Editing an antibody Fv against a Pseudomonas NIPSNAP family protein

The target, a NIPSNAP family containing protein from Pseudomonas: MITCHVKYIVDPFQLPAFEAYSRQWIGLVTRMGGQHHGYFLPAEGANNIAYCLFSFPSLAAYEQYRRQAETDPECIAAVATATEQRFILSYERSFLKPLLG

The starting Fv, with its heavy chain (HC) and light chain (LC) each numbered sequentially: VH: DVQLQESGPGLVKPSQSLSLTCSVTGYSITSGYVWSWIRQFPGNKLEWMGYISPRGKTSFNPSLKSRFSITRDTSKNQFFLKLNSVTTEDTATYYCTREELFNIAFAFWGQGTSVTVSS VL: DIQLTQTTSSLSASLGDRVTISCRASQDINGAVNWYQQKPDGTVKLLIYYASNLHSGVPSRFTASGSGRDYSLAISNLEQEDIATYFCQQYGRRSFTFGGGTKLEIK

Structure prediction before any mutation:
Amino acid sequence: MITCHVKYIVDPFQLPAFEAYSRQWIGLVTRMGGQHHGYFLPAEGANNIAYCLFSFPSLAAYEQYRRQAETDPECIAAVATATEQRFILSYERSFLKPLLG
Amino acid sequence: DVQLQESGPGLVKPSQSLSLTCSVTGYSITSGYVWSWIRQFPGNKLEWMGYISPRGKTSFNPSLKSRFSITRDTSKNQFFLKLNSVTTEDTATYYCTREELFNIAFAFWGQGTSVTVSS
Amino acid sequence: DIQLTQTTSSLSASLGDRVTISCRASQDINGAVNWYQQKPDGTVKLLIYYASNLHSGVPSRFTASGSGRDYSLAISNLEQEDIATYFCQQYGRRSFTFGGGTKLEIK
């Protein structure tokens, strides 16, 4: 089991657009065999940082998901919308070993 | 893997139009990336001019008057800059670039093409 | 528009030195700054994105830091190939502006 952690730097004036994107990706990751643990949006403190976490059985399964997403029409449309509206300013992806109890 | 190559005239007369082509290999210009034109004036000042998005939406530097357009030909995997009514102040080296996905940074640059506007 | 100032336009140093190049924004850009290297032949490469992240393939002797309005790029153990002009660039508010550049020469 491997967990993908993503830290987003978002445009704080476009948080509703980022939220819509996030809801879409919870469904997309799940449809492609991932377990999504959710998005975590700004609440107190910094107004421009968000996180998400989702898991796959292995890095190989994650890589297969990435290849599928590159040709999936819904994934392509979601990425193009985010790219064109620029509500994501930067992101950093890390792969972690989950310790869940 | 991605390579960008600018082409166009090196010399243009004032009041004419400047047309530049960026030829892209290694990735489709519709693959979720943003493609930009950046110019560098004599004296090294860099200026972002504008971009074209994966679905063909354009955005321009608000400091520039709308004397130019950015278009594309997806079948040739090329995008273009056309700058109308040029003056000697448009003399520069012109670069085409690609941003990283979700990291707004110009990660890939062409070699640049020098354009002189002179009578 | 957000203006970026690189107060040092030219810098001379010796091989093996450590140098620091400064960039100051006219307003808070909250880390939305990138750094580029332009070689004498005109070739441009991304070094650093979002204030401090090293771009893939860039040597670890390049580091960067900063917050708010003040940012810097540091180069340790200078090598001959580091002869270049270095630019900061901001993307904080729907515009992209560059610093004036800092030309690094090796004595």

All structures and binding changes described here were predicted by computer, not observed in an experiment.

Round 1 made HC V34T, HC Y51W and LC Y50N in the starting design, the first reference. Following these edits, the Fv was predicted to bind more weakly. HC T34 added a hydrogen bond to target R86 and HC W51 reached target E84, but LC N50 lost the tyrosine's contact with target I9. That loss may have outweighed the gains, though no edit was isolated.

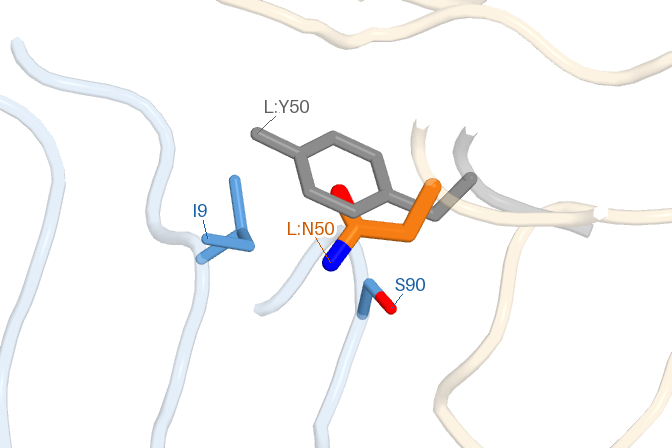
LC Y50N beside target I9 and S90, with the old side chain gray, the new one orange and target residues blue. These views use one predicted model apiece and draw its polar contacts as dashes; some don't hold up in repeat predictions, and the text doesn't count them.

In round 2, with HC G32V installed, the model predicted an equivalent binder. The valine, in CDR-H1, lay against helical target residues I76 and V79. However, the glycine's backbone hydrogen bond to target T83 disappeared, so gain and loss may have cancelled. The reference was unchanged.

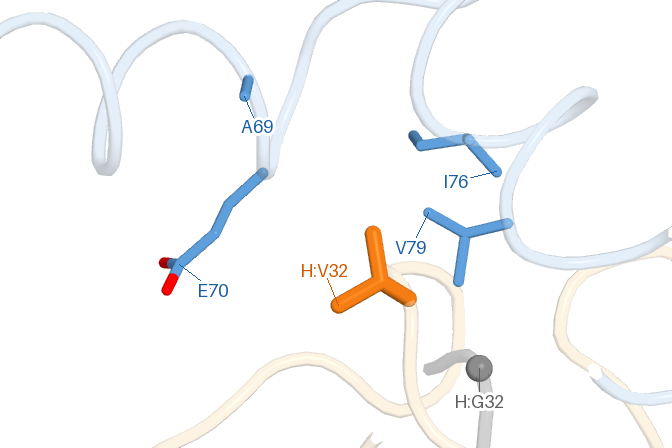
HC G32V with target A69, E70, I76 and V79.

In round 3, introducing LC Y49N, LC Y50D and LC F96L lowered predicted binding sharply. The model could no longer place the Fv reliably. Of the three aromatic residues removed, LC Y50 had rested on target I9 and S90, whereas LC Y49 and LC F96 had only grazed the target.

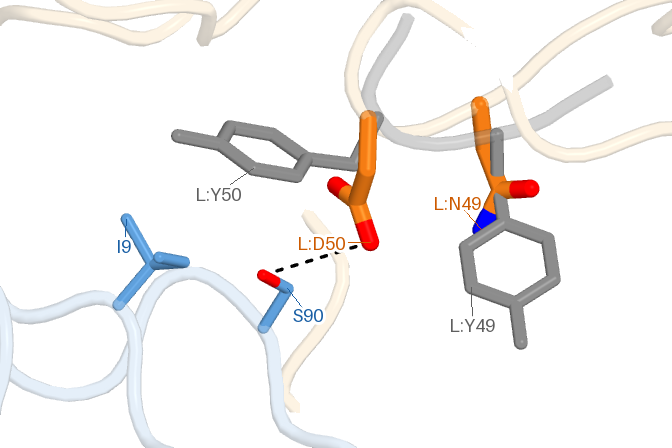
LC Y50D and LC Y49N with target I9 and S90.

In round 4, the computed effect of LC Y49T on binding was neutral. This framework tyrosine had brushed target S90, and threonine made no lasting contact. The ring evidently contributed little in this design, and the edit was not kept.

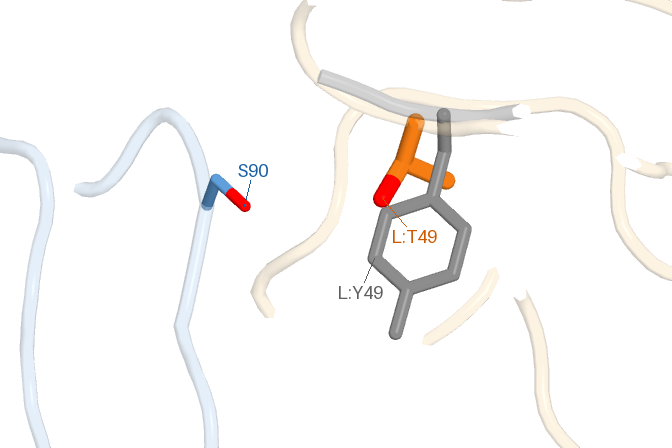
LC Y49T with target S90.

Round 5 brought HC F102L, LC N30T and LC N53R, and predicted affinity was maintained. In CDR-H3, leucine preserved the phenylalanine's contacts with target V79, A82, I88 and Y91, but lost the backbone hydrogen bond to target S90. LC R53 gained a hydrogen bond to that serine and a salt bridge with target E92, while approaching the similarly charged target K7. LC T30 remained peripheral. These changes may have balanced, and none was kept.

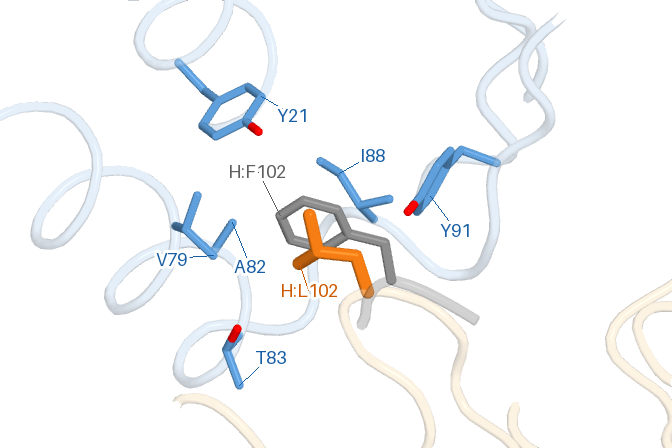
HC F102L with target Y21, V79, A82, T83, I88 and Y91.

In round 6, HC Y51Q, HC R55N and HC E99G amounted to a large downgrade in predicted binding. No dependable complex emerged. HC R55 had formed a salt bridge with target E84 and HC E99 another with target R86, against which HC Y51 also lay. Removing these complementary charges together was a plausible cause.

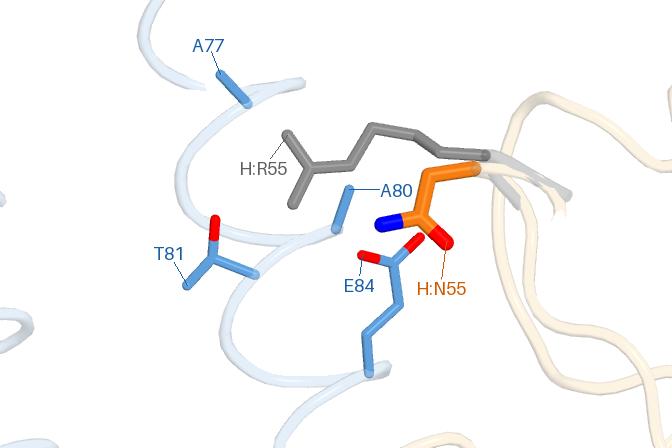
HC R55N, laid onto the earlier design's pose, with target A77, A80, T81 and E84.

In round 7, following HC K57Y, the Fv was predicted to bind far more weakly. Its placement became uncertain, although this CDR-H2 lysine had only skimmed target E84. Positive charge near the glutamate may have mattered, but the contacts did not explain so large an effect.

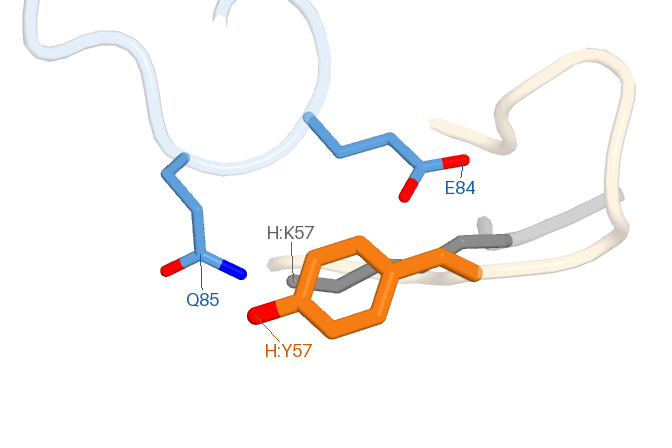
HC K57Y with target E84 and Q85.

In round 8, with HC I104V installed, the model predicted an inferior binder. The shorter side chain still met target R86, but the residue lost both its packing and its backbone hydrogen bond with target L89. Neighbouring HC F102 and HC N103 also lost hydrogen bonds to target S90. Removing one methylene group apparently loosened CDR-H3 along this target strand.

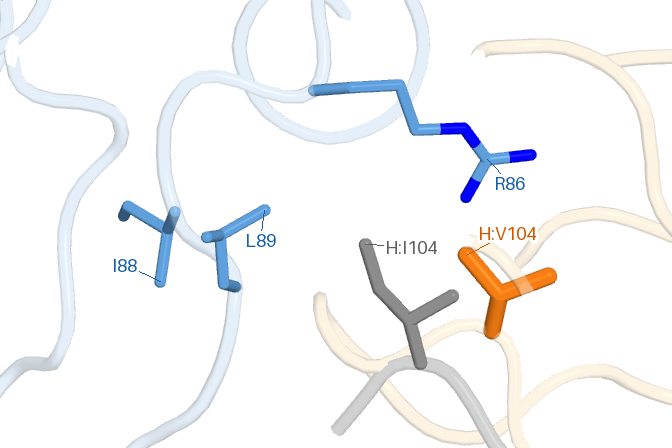
HC I104V with target R86, I88 and L89.

In round 9, introducing HC R55E, HC I104F and LC F96Y greatly lowered predicted binding. The model found no trustworthy arrangement. Reversing the charge at HC 55 would put a glutamate beside target E84, replacing attraction with repulsion, but the two aromatic substitutions could also have contributed.

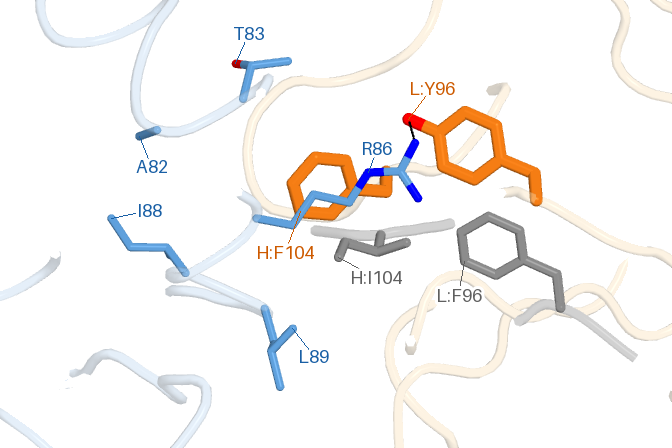
HC I104F and LC F96Y with target A82, T83, R86, I88 and L89.

In round 10, the computed effect of HC L101W was strongly negative. The CDR-H3 leucine had sat against target V79, and with tryptophan the complex could not be modelled reliably. The bulky, rigid ring may have lacked room beside the helix.

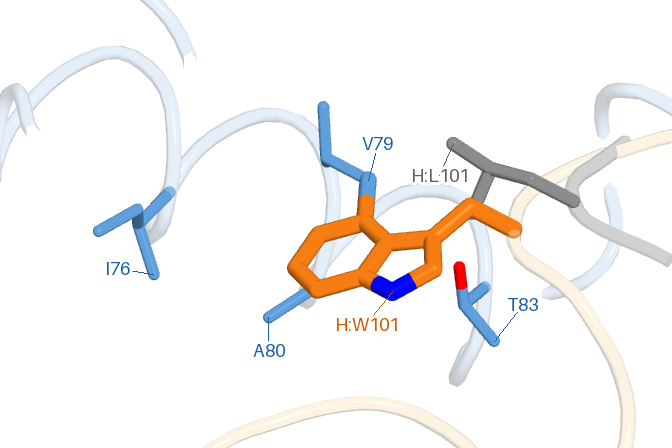
HC L101W with target I76, V79, A80 and T83.

Round 11 made LC Y50D alone, and predicted affinity worsened greatly. Again no reliable placement was found, so this edit was enough to reproduce the result of round 3. A short, charged aspartate was probably a poor substitute for a CDR-L2 ring covering hydrophobic target I9.

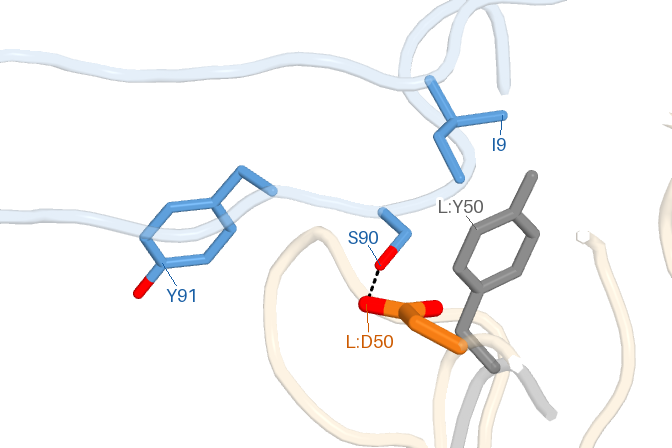
LC Y50D with target I9, S90 and Y91.

In round 12, HC S53R, LC Y91I and LC F96Y were a downgrade in predicted binding. Despite its opposite charge, HC R53 formed no salt bridge with target E84 and lost the serine's hydrogen bond to it. LC I91 lost the tyrosine's contact with target L89, from which HC I104 also withdrew, while LC Y96 stayed marginal. Either site could have accounted for the decline.

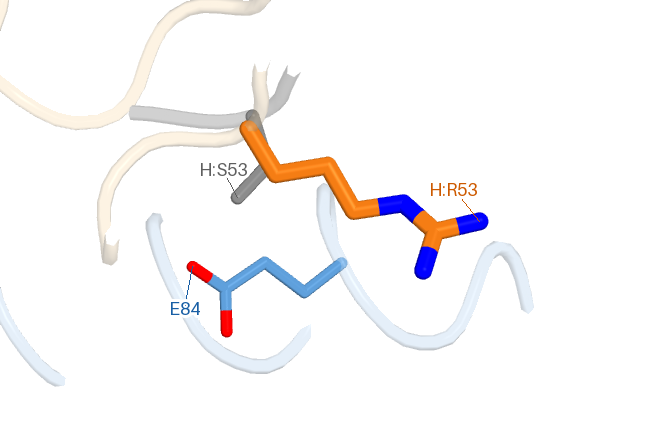
HC S53R with target E84.

In round 13, following HC Y51I, HC L101F and LC Y50S, the Fv was predicted to bind much more weakly. The binding geometry was left unresolved. The edits altered residues that had contacted target R86, V79 and I9, respectively. The result fitted the earlier trouble with a ring at HC 101 and without one at LC 50, but could not separate the causes.

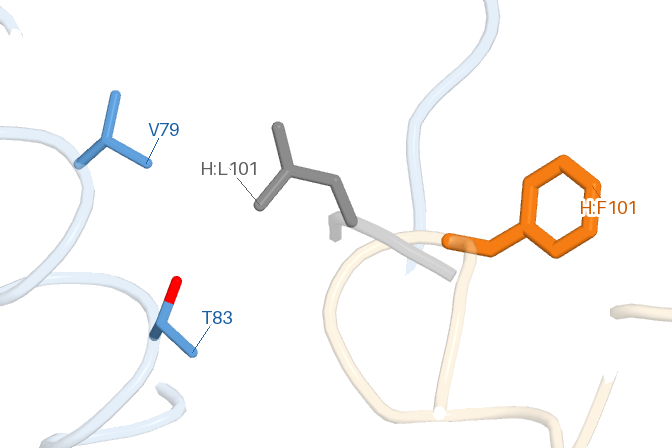
HC L101F, laid onto the earlier design's pose, with target V79 and T83.

In round 14, with HC G32V, HC N103R and LC R93S installed, the model predicted a superior binder. HC V32 met target I76 and V79, this time retaining the backbone hydrogen bond to target T83. HC R103 kept a hydrogen bond to the backbone of target Y91, lay against that residue and formed a salt bridge with target E92, which LC Y49 now also engaged. LC S93 gave up the contact with target F13, and some contacts with target L89 were lost. Since HC G32V alone had been neutral, the gain seemed to need one or both other edits. This design became the reference.

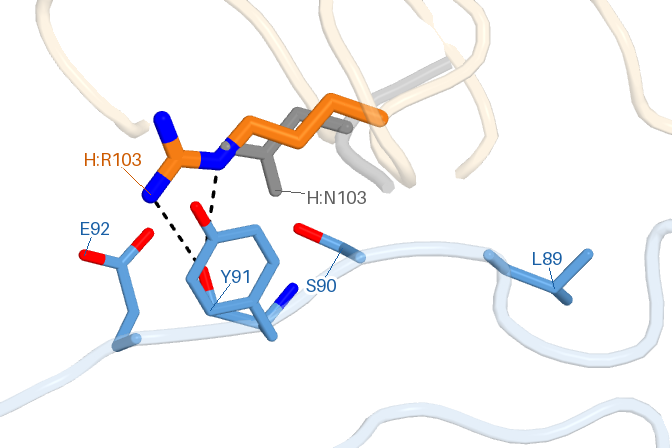
HC N103R with target L89, S90, Y91 and E92.

In round 15, introducing LC A32F raised predicted binding. The CDR-L1 alanine had made no consistent contact, whereas phenylalanine reached target I9 and L89. Covering these hydrophobic strand residues probably explained the gain, even though HC I104 no longer touched target L89. The edit joined the reference.

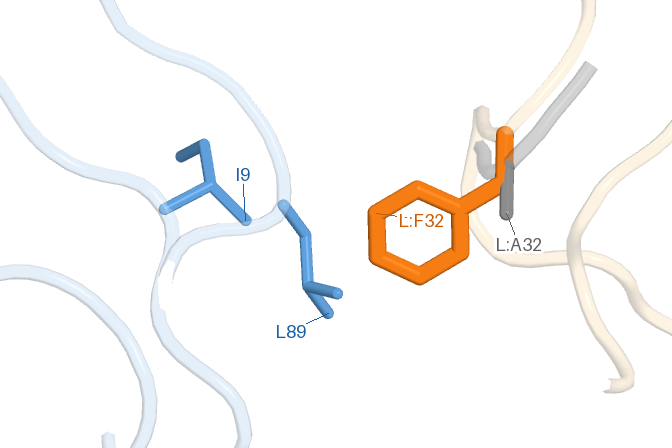
LC A32F with target I9 and L89.

In round 16, the computed effect of HC V32R was negative. Arginine kept contact with target V79 and formed a salt bridge with target E70, but came close to positively charged target R66. It also lost the contact with target I76 and the backbone hydrogen bond to target T83. The salt bridge apparently did not repay these costs, and valine stayed.

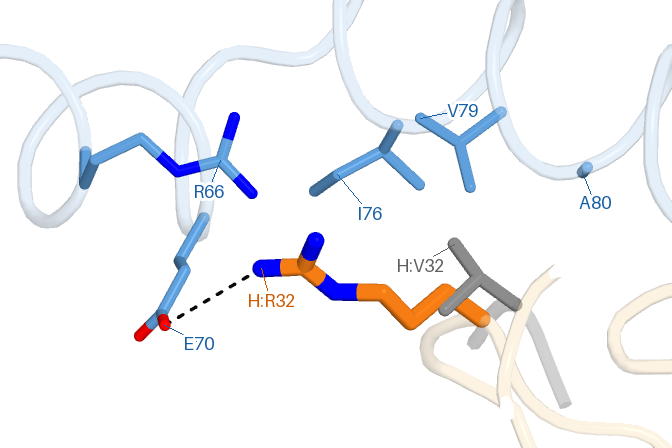
HC V32R with target R66, E70, I76, V79 and A80.

In round 17, HC I104F was a neutral edit for predicted binding. Phenylalanine kept contact with target R86 and regained target L89, but LC R94 now sat near the like charge of target R86, perhaps offsetting the benefit. The ring was thus tolerated in this reference, though not adopted.

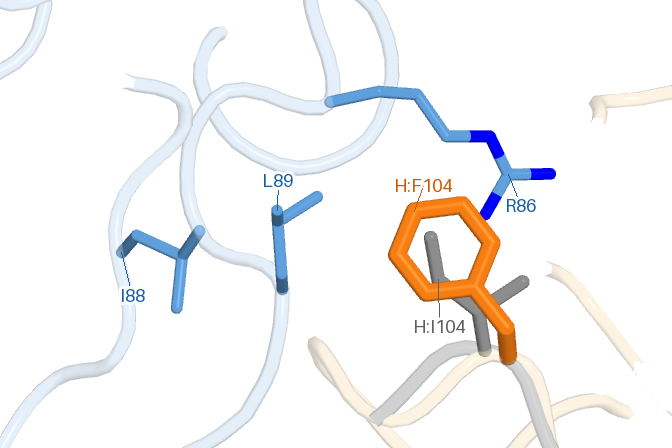
HC I104F with target R86, I88 and L89.

The best design was the reference from round 15, carrying HC G32V, HC N103R, LC A32F and LC R93S. It was predicted to bind far better than the start, with a confidently modelled interface.

Its sequence: VH: DVQLQESGPGLVKPSQSLSLTCSVTGYSITSVYVWSWIRQFPGNKLEWMGYISPRGKTSFNPSLKSRFSITRDTSKNQFFLKLNSVTTEDTATYYCTREELFRIAFAFWGQGTSVTVSS VL: DIQLTQTTSSLSASLGDRVTISCRASQDINGFVNWYQQKPDGTVKLLIYYASNLHSGVPSRFTASGSGRDYSLAISNLEQEDIATYFCQQYGSRSFTFGGGTKLEIK

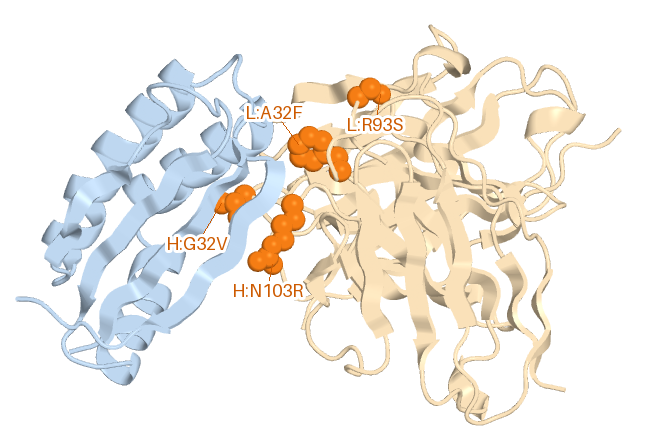
The whole final complex, with the target pale blue, the binder pale orange and side chains that differ from the start as orange spheres.

The predictions favored hydrophobic cover at two target sites. On the strands, target I9 and L89 suited aromatic residues, with LC Y50 on the former and LC F32 spanning both. On the helix, target I76 and V79 were met by the moderately sized HC V32, with HC L101 also on V79. Between the sites, HC F102 contacted target V79, A82, I88 and Y91 and paired with the backbone of target S90. HC 104 did better with isoleucine than valine, and could accept phenylalanine.

Around these sites, the predictions favored complementary polar groups: HC S53 and HC R55 at target E84, and HC E99 and HC Y51 at target R86. HC R103 bonded to the backbone of target Y91, although its salt bridge with target E92 did not persist in the best design, where LC Y49 engaged that glutamate. The clearest things to avoid were aspartate at LC 50, tryptophan at HC 101, tyrosine at HC 57 and arginine at HC 32. Removing or reversing the charges facing target E84 and R86 also looked unfavorable, though this was tested only in combination.